User: The target is a cupin domain-containing protein from Mycobacteriaceae.

Target sequence: MLLAGPASATPGTGVQVETLSKNTVNGVDYIVTQITVAPGGGTGWHYHPGEVFGFIKEGTMTHYGPNCLVDDVFATGVPVKEGVGPGFVHNGRNEGSTPLVMEVVYINPVGTPLSVEVPEPENCTIP

Starting nanobody, numbered sequentially along its chain: EVQLVESGGGLVQAGGSLRLSCVASGIIFTLWNIAWYRQPPGNERDWVATIAGDEVYYADSVKGRFTVSRDNAKNTLYLQMNSLEPEDTATYYCWDVFFDIWGQGTLVTVSS

A model of the two together, with the target as the first chain:
């Protein structure tokens, strides 16, 4: 059951998610998604309780870390590996004029949410 | 335990070619989502190429000169490097994105 995040969470804007596959092996979910982010949109602030990796299929992702600064920019073809746990709060935004398309793999213990929405960092104006 | 081992580096003159190998061991997988990176002396690692399934992506600086290929029977990913330039001098690494592991690297030196 997916529950709404805390009242102060920062949900994504302009995001569409398509599940491409889901397999469960030994209590672990392997979920492949395609995430499309419209120009000017973003994933919102969140962290992952499990492993997440992927790559950019189209466009460019501007990646903001927990200090509200850009810590990387991922061009088409570049792989992405996110940190695990609440210390790795991040926000992936599409600051370009064309769609951002990512293929993302989640490796999650069964019963664990794929992401946890959180409030924006202190003194941060990035939505 | 999964391990990646790069090989095939060496000294080559500008305009020459080398083929690097990245051999996976410890788990029988197709090399599905593997990237090549390189670290020039005194600099940070730069992305070179990614193979994701049947698609391959290249950094602009190597496009048309480098080719990635895969031999699943040998659990090996190759980086064919042609028309080498001194700016290609670096230690080359493969990175398995799924397991988040790096090889130890193989040094390529391109002399003018």
């Amino acid at each position: 059951m997916l529950l709404a995040g805390p009242a102060s969470a920062t949900p994504g804007t302009g995001v569409q998610v398509e599940t491409l596959s889901k397999n469960t092996v030994n209590g672990v979910d392997y979920i492949v998604t395609q995430i499309t982010v419209a120009p000017g949109g973003g994933t919102g602030w969140h962290y992952h309780p499990g492993e997440v990796f992927g790559f950019i299929k189209e466009g460019t992702m501007t990646h903001y870390g927990p200090n509200c600064l850009v810590d990387d920019v991922f061009a088409t073809g570049v792989p992405v590996k996110e940190g695990v746990g609440p210390g790795f709060v991040h926000n992936g935004r599409n600051e370009g004029s064309t769609p951002l398309v990512m293929e993302v793999v989640y490796i999650n213990p069964v019963g664990t949410p794929l992401s946890v929405e959180v409030p924006e960092p202190e003194n941060c104006t990035i939505p | 335990e999964v391990q990646l081992v790069e090989s095939g580096g060496g000294l080559v003159q500008a305009g020459g070619s080398l083929r690097l190998s990245c051999v996976a061991s410890g788990i029988i997988f197709t090399l599905w989502n593997i990237a090549w990176y390189r670290q020039p002396p005194g600099n940070e690692r730069d992305w070179v190429a990614t193979i994701a399934g049947d698609e391959v992506y290249y950094a602009d600086s190597v496009k048309g000169r480098f080719t990635v290929s895969r031999d699943n029977a040998k659990n090996t990913l190759y980086l064919q490097m042609n028309s080498l330039e001194p700016e290609d001098t670096a230690t080359y690494y493969c990175w398995d994105v799924f397991f988040d592991i790096w090889g130890q690297g193989t040094l390529v030196t391109v002399s003018s």

Expert: Every structure and outcome here is a computed prediction, and none rests on measurement.

User: For the first round, tell me plainly whether F98Y in the binder's CDR3 helps or harms predicted binding.

Expert: Neither, really. Like the phenylalanine, the tyrosine rests against the target's F53 and I107. Its backbone also forms a hydrogen bond to the target's K81, without a clear benefit. The starting design remains the parent sequence, the best so far and the one the next mutation is made on.

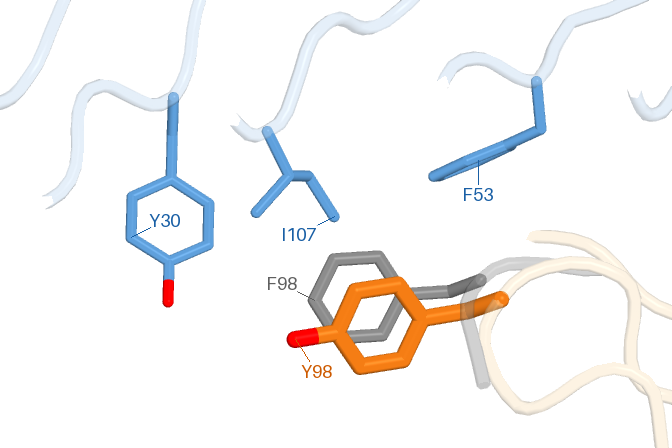
F98Y beside target Y30, F53 and I107, with the old side chain gray, the new one orange and target residues blue. In every panel, a dashed line is a polar contact in that particular model; a bond that most other predictions lack is treated as absent in the text.

User: Is this binder improved by T50A, in CDR2?

Expert: It appears not; predicted binding worsens sharply. T50 hydrogen-bonds to the backbone of the target's G77, whereas the alanine variant has no reliable placement on the target. Alanine lacks a hydroxyl, so that bond may be an important anchor. T50 stays.

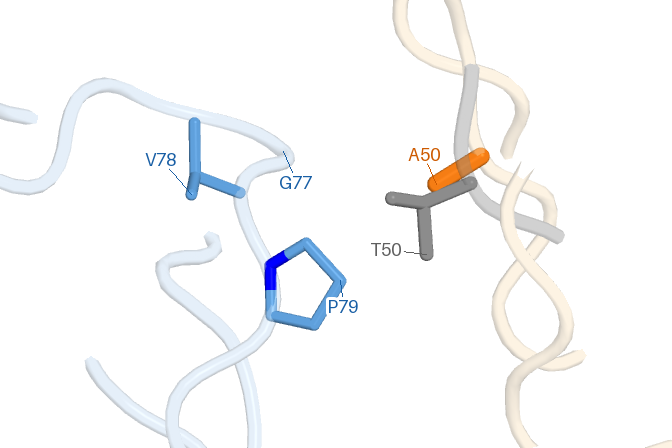
T50A with target G77, V78 and P79.

User: Does Y57R, also in CDR2, favour binding or disfavour it?

Expert: It strongly disfavours it in the prediction. The tyrosine lies against the target's F55, T76 and G77, and with arginine no convincing complex emerges. A flexible, charged side chain is probably a poor substitute for a flat ring on this uncharged patch.

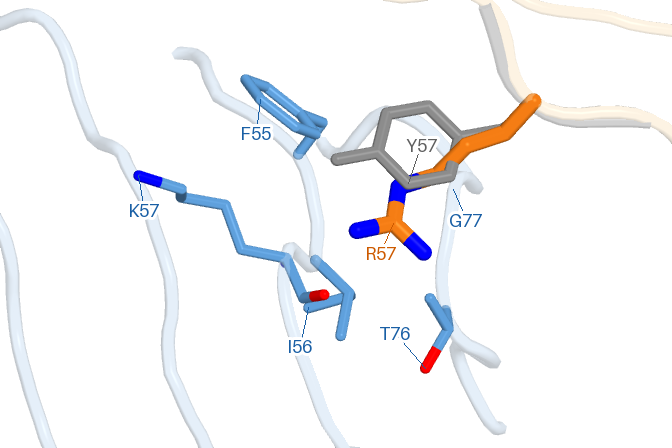
Y57R laid onto the parent's pose, near target F55, K57, T76 and G77.

User: Tell me plainly whether A52I in CDR2, with W95L and F98Y in CDR3, helps or harms.

Expert: The combination harms predicted binding. I52 touches the target's F55, as alanine does, but L95 gives up the tryptophan's contacts with target P79 and K81. Y98 moves from target F53 and I107 to G54 and V105 and hydrogen-bonds to E103, while the binder's V97 loses target F53. F98Y alone is neutral, and losing the broad tryptophan ring is a plausible cause, though W95L is not tested separately.

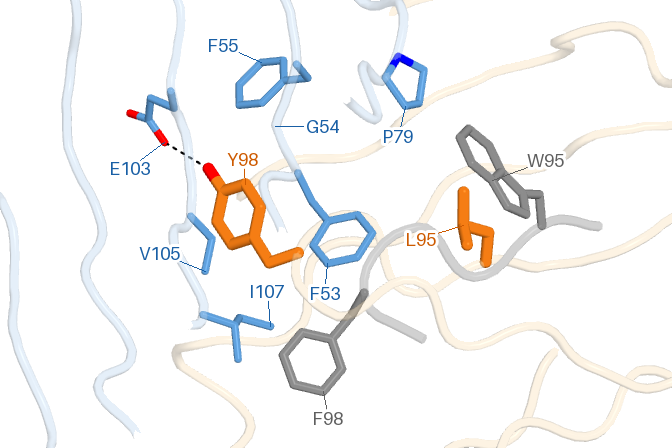
F98Y and W95L near target F53, G54, P79, E103 and V105.

User: Is the binder improved by A35I, in CDR1?

Expert: It appears not; binding is predicted to be much worse. The small alanine sits against the target's P79, and the isoleucine variant finds no dependable binding position. Both residues are hydrophobic, so the likely problem is too little room for a branched side chain.

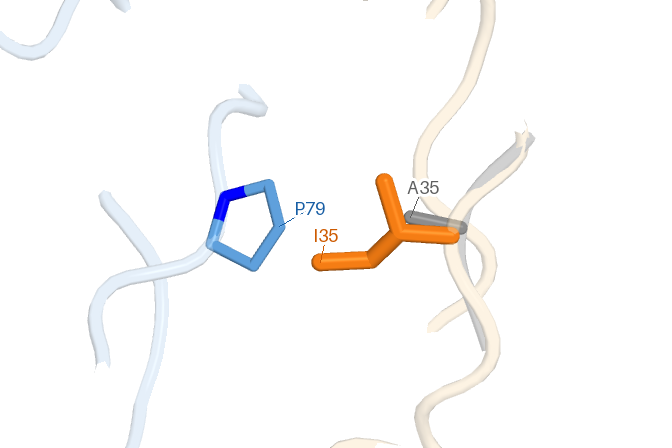
A35I laid onto the parent's pose, beside target P79.

User: Do A35I, A52R and the CDR3 mutation D100Y together favour binding or disfavour it?

Expert: They heavily disfavour it in the model. The parent's A35, A52 and D100 meet target P79, F55 and K81 respectively, and with all three enlarged the binder cannot be placed with confidence. A35I is very damaging alone, so this round says little about the other two.

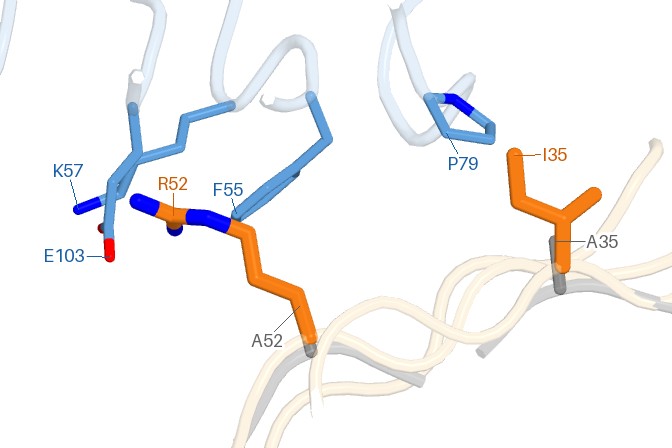
A52R and A35I laid onto the parent's pose, near target F55, K57, P79 and E103.

User: Tell me plainly whether Y57S, V97T and D100Q help or harm as a set.

Expert: They harm predicted binding severely, leaving no trustworthy pose. Serine removes the ring that covers target F55, T76 and G77. Threonine puts a hydroxyl where valine meets the nonpolar target residues F53 and P79, and glutamine removes a negative charge beside target K81. Any of these could contribute.

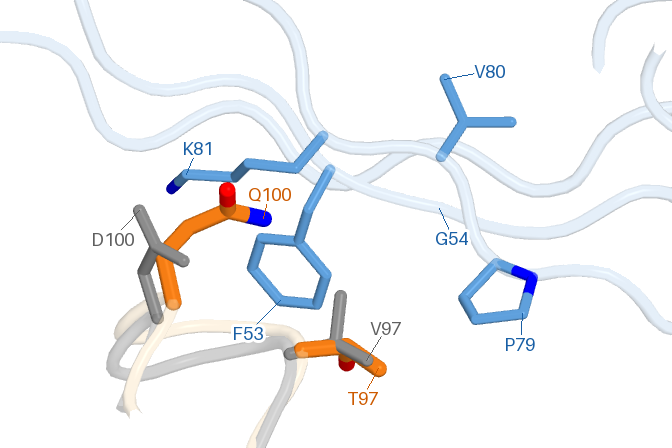
V97T and D100Q laid onto the parent's pose, near target F53, P79 and K81.

User: Is the binder improved by F98W?

Expert: It appears not; the prediction hardly changes. Tryptophan keeps the contacts with target F53 and I107 and reaches target Y30 and V105 as well. There seems to be space for a larger ring, but covering more surface here earns nothing evident. The parent sequence is still the starting design.

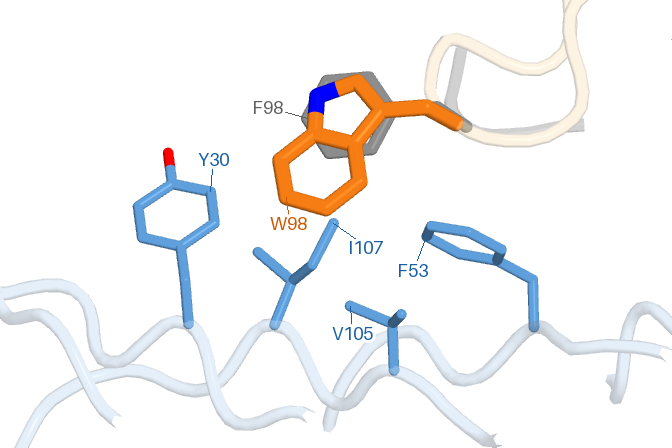
F98W with target Y30, F53, V105 and I107.

User: Do N33W and A35K in CDR1, together with A52N, favour binding or disfavour it?

Expert: They disfavour it greatly, according to the prediction. In the parent, N33 grazes target F53, G54 and F55, while A35 meets target P79 and A52 meets target F55. The variant has no credible docked position. A long, charged lysine at the apparently cramped position 35 is a reasonable suspect, but the three effects cannot be separated.

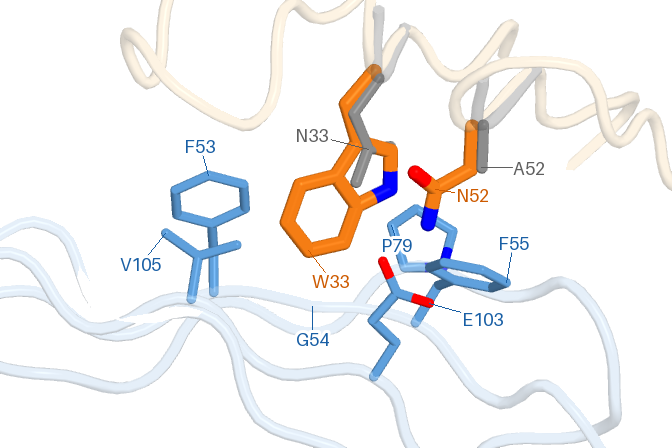
N33W and A52N laid onto the parent's pose, near target F53, G54, F55 and P79.

User: Tell me plainly whether D100S helps or harms.

Expert: It harms predicted binding. The aspartate sits against the target's K81, which the shorter serine only brushes. No salt bridge is modelled there, but a negative charge near the lysine may still be useful. D100 stays.

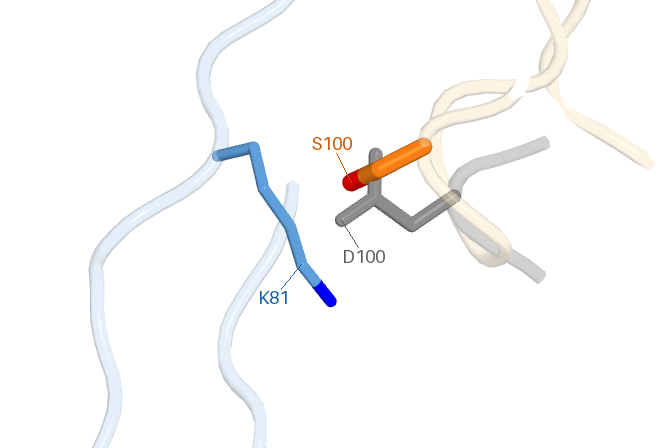
D100S beside target K81.

User: Is the binder improved by F98T?

Expert: It appears not; predicted binding is about the same. Threonine makes only faint contact with target F53 and I107, where phenylalanine fits closely. Since neither enlarging nor removing the ring matters much, that packing probably contributes little.

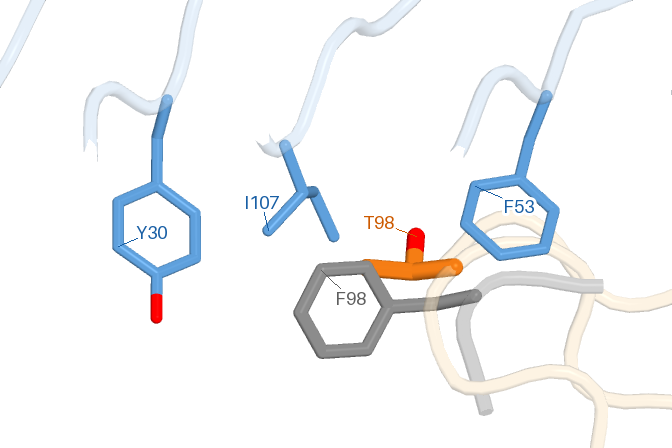
F98T with target Y30, F53 and I107.

User: Does Y57F favour binding or disfavour it?

Expert: It favours it in the prediction, and this variant becomes the parent sequence. Phenylalanine covers the same target residues as tyrosine: F55, T76 and G77. The one new feature, the binder's E55 approaching the target's E103, pairs like charges, so the contacts do not explain the gain. Perhaps the patch suits a ring better without a polar hydroxyl.

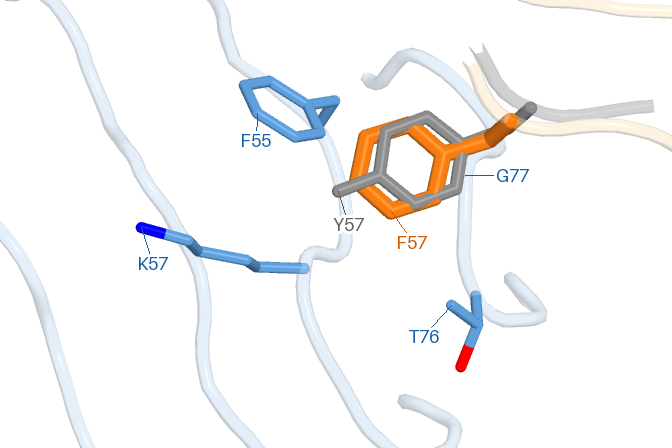
Y57F with target F55, K57, T76 and G77.

User: Tell me plainly whether D100Y, on this new parent, helps or harms.

Expert: It does great harm to predicted binding. D100 touches target K81 only lightly in this parent, yet tyrosine leaves the binder without a reliable pose. So slight a contact hardly accounts for the loss. Serine and tyrosine both remove the negative charge, which suggests that it matters, and tyrosine's bulk may add to the cost.

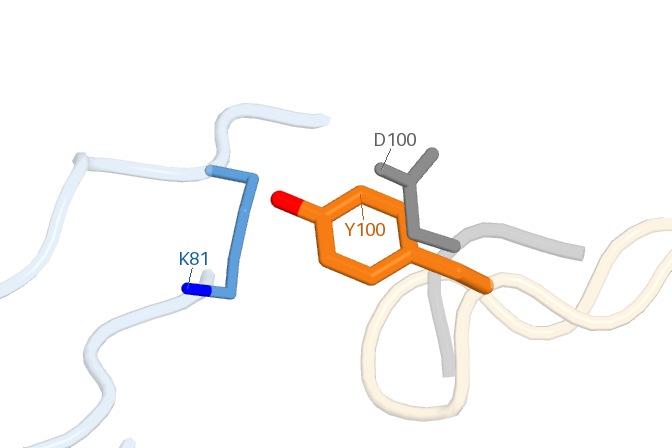
D100Y laid onto the parent's pose, beside target K81.

User: Is the binder improved by F98R?

Expert: It appears not; nothing much changes in predicted binding. In this parent, F98 contacts target F53 and I107, and its backbone hydrogen-bonds to target K81. Arginine keeps only the F53 contact. The position tolerates even a charge, and the parent sequence stays as it is.

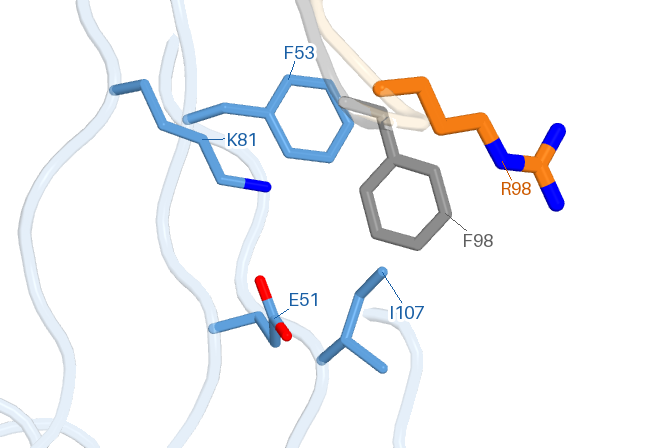
F98R with target E51, F53, K81 and I107.

User: Does F57L favour binding or disfavour it?

Expert: It disfavours it in the model. Leucine still reaches target F55 and G77 but loses T76. Being hydrophobic is apparently not enough, and a flat ring seems to span this patch better. F57 is kept.

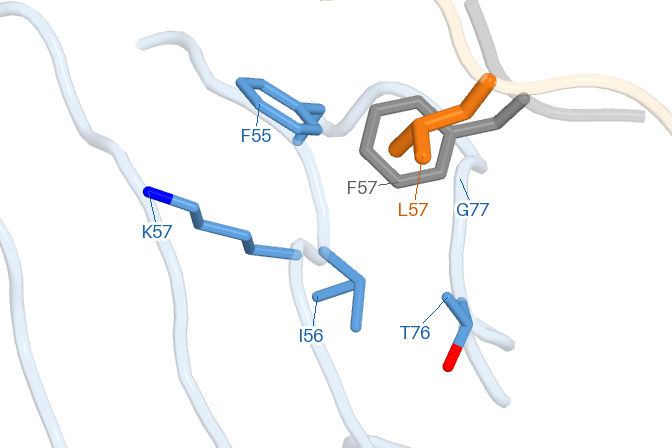
F57L with target F55, T76 and G77.

User: Tell me plainly whether W32F, in CDR1, helps or harms.

Expert: Neither, as far as the prediction shows. The tryptophan only skims the target's V105, and phenylalanine makes no consistent contact with the target. There is little to lose at this fringe position, and the parent sequence is unchanged.

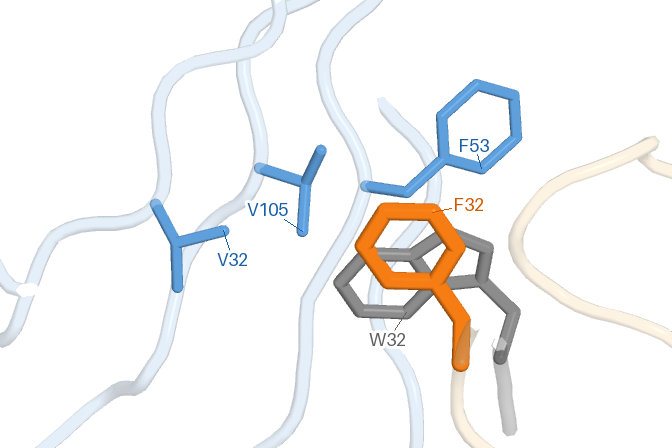
W32F with target V32, F53 and V105.

User: Is the binder improved by W32F, N33F and A52F together?

Expert: It appears so; predicted binding improves, and all three enter the parent sequence. Where N33 only grazes target F53, G54 and F55, F33 settles against all three and reaches P79 too. F52 meets target F55, as alanine does, and F32 again has no lasting contact. W32F is neutral alone, so the gain probably comes from rings at 33, 52 or both, which suit this aromatic surface. Their separate shares are unknown.

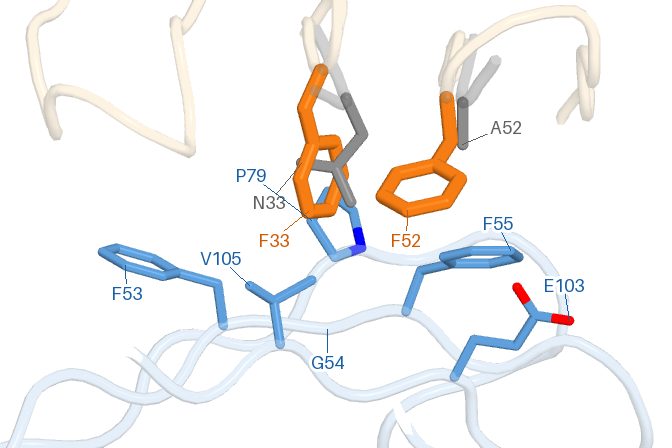
N33F and A52F with target F53, G54, F55, P79 and V105.

User: Does F98P favour binding or disfavour it?

Expert: It favours it in the prediction, and the proline is carried forward. In this parent, F98 contacts only target I107. P98 instead lies against target F53, with a backbone hydrogen bond to target K81, and the binder's framework residue Y37 regains contact with target P79. That hydrogen bond also appears with F98Y without a gain, so it is unlikely to be the whole explanation. Proline restricts the backbone and may hold CDR3 in a suitable shape.

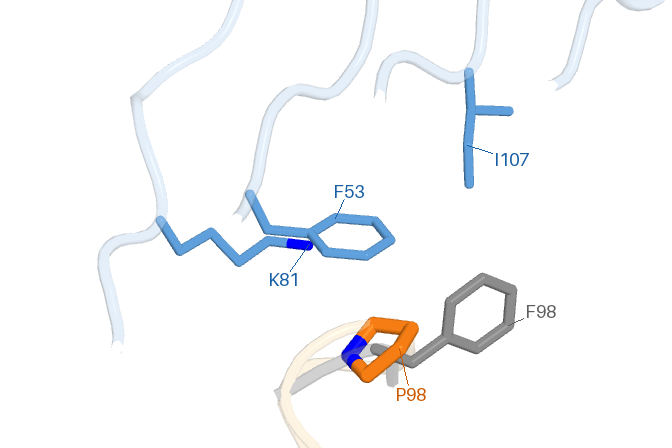
F98P with target F53, K81 and I107.

User: Which design is best overall?

Expert: The one carrying W32F, N33F, A52F, Y57F and F98P. Its interface is modelled with confidence, and it is predicted to bind far better than the starting design.

Its sequence is: EVQLVESGGGLVQAGGSLRLSCVASGIIFTLFFIAWYRQPPGNERDWVATIFGDEVFYADSVKGRFTVSRDNAKNTLYLQMNSLEPEDTATYYCWDVPFDIWGQGTLVTVSS

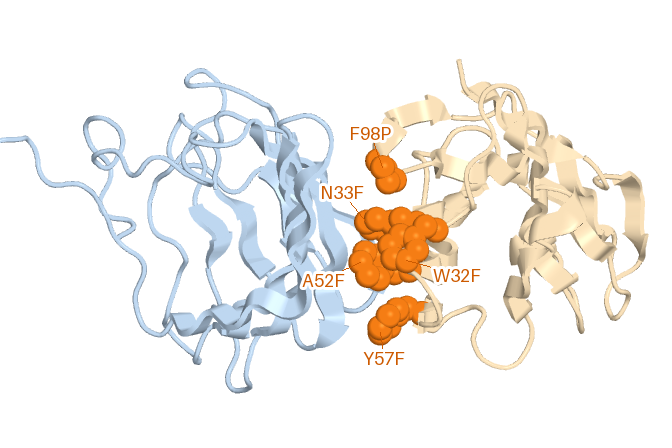
The final complex, with the target pale blue, the binder pale orange and side chains that differ from the start as orange spheres.

User: What does this target want from a binder?

Expert: The predictions favour close, largely nonpolar packing over the target's strand residues F53 to F55 and G77 to P79. On the binder, they favour phenylalanine at 57, spanning target F55, T76 and G77, and the pair F33 and F52 around target F55. Target P79 is surrounded by the binder's F33, A35, Y37, W95 and V97, with the binder's W47 next door on target G77 and V78. Position 35 seems to need a small side chain, while the case for keeping W95 and V97 rests on their contacts and on combined mutations.

Among polar residues, the predictions favour the binder's T50, bonded to the backbone of target G77, and its D100 beside target K81. The binder's E55 also forms a salt bridge with target K57, though it lies near target E103 and its value is untested. Position 98 accepts varied side chains, and only proline brings a predicted gain.

The changes to avoid, on these predictions, are bulk at 35, loss of the hydroxyl at 50, arginine or leucine in place of the ring at 57, and serine or tyrosine in place of the aspartate at 100.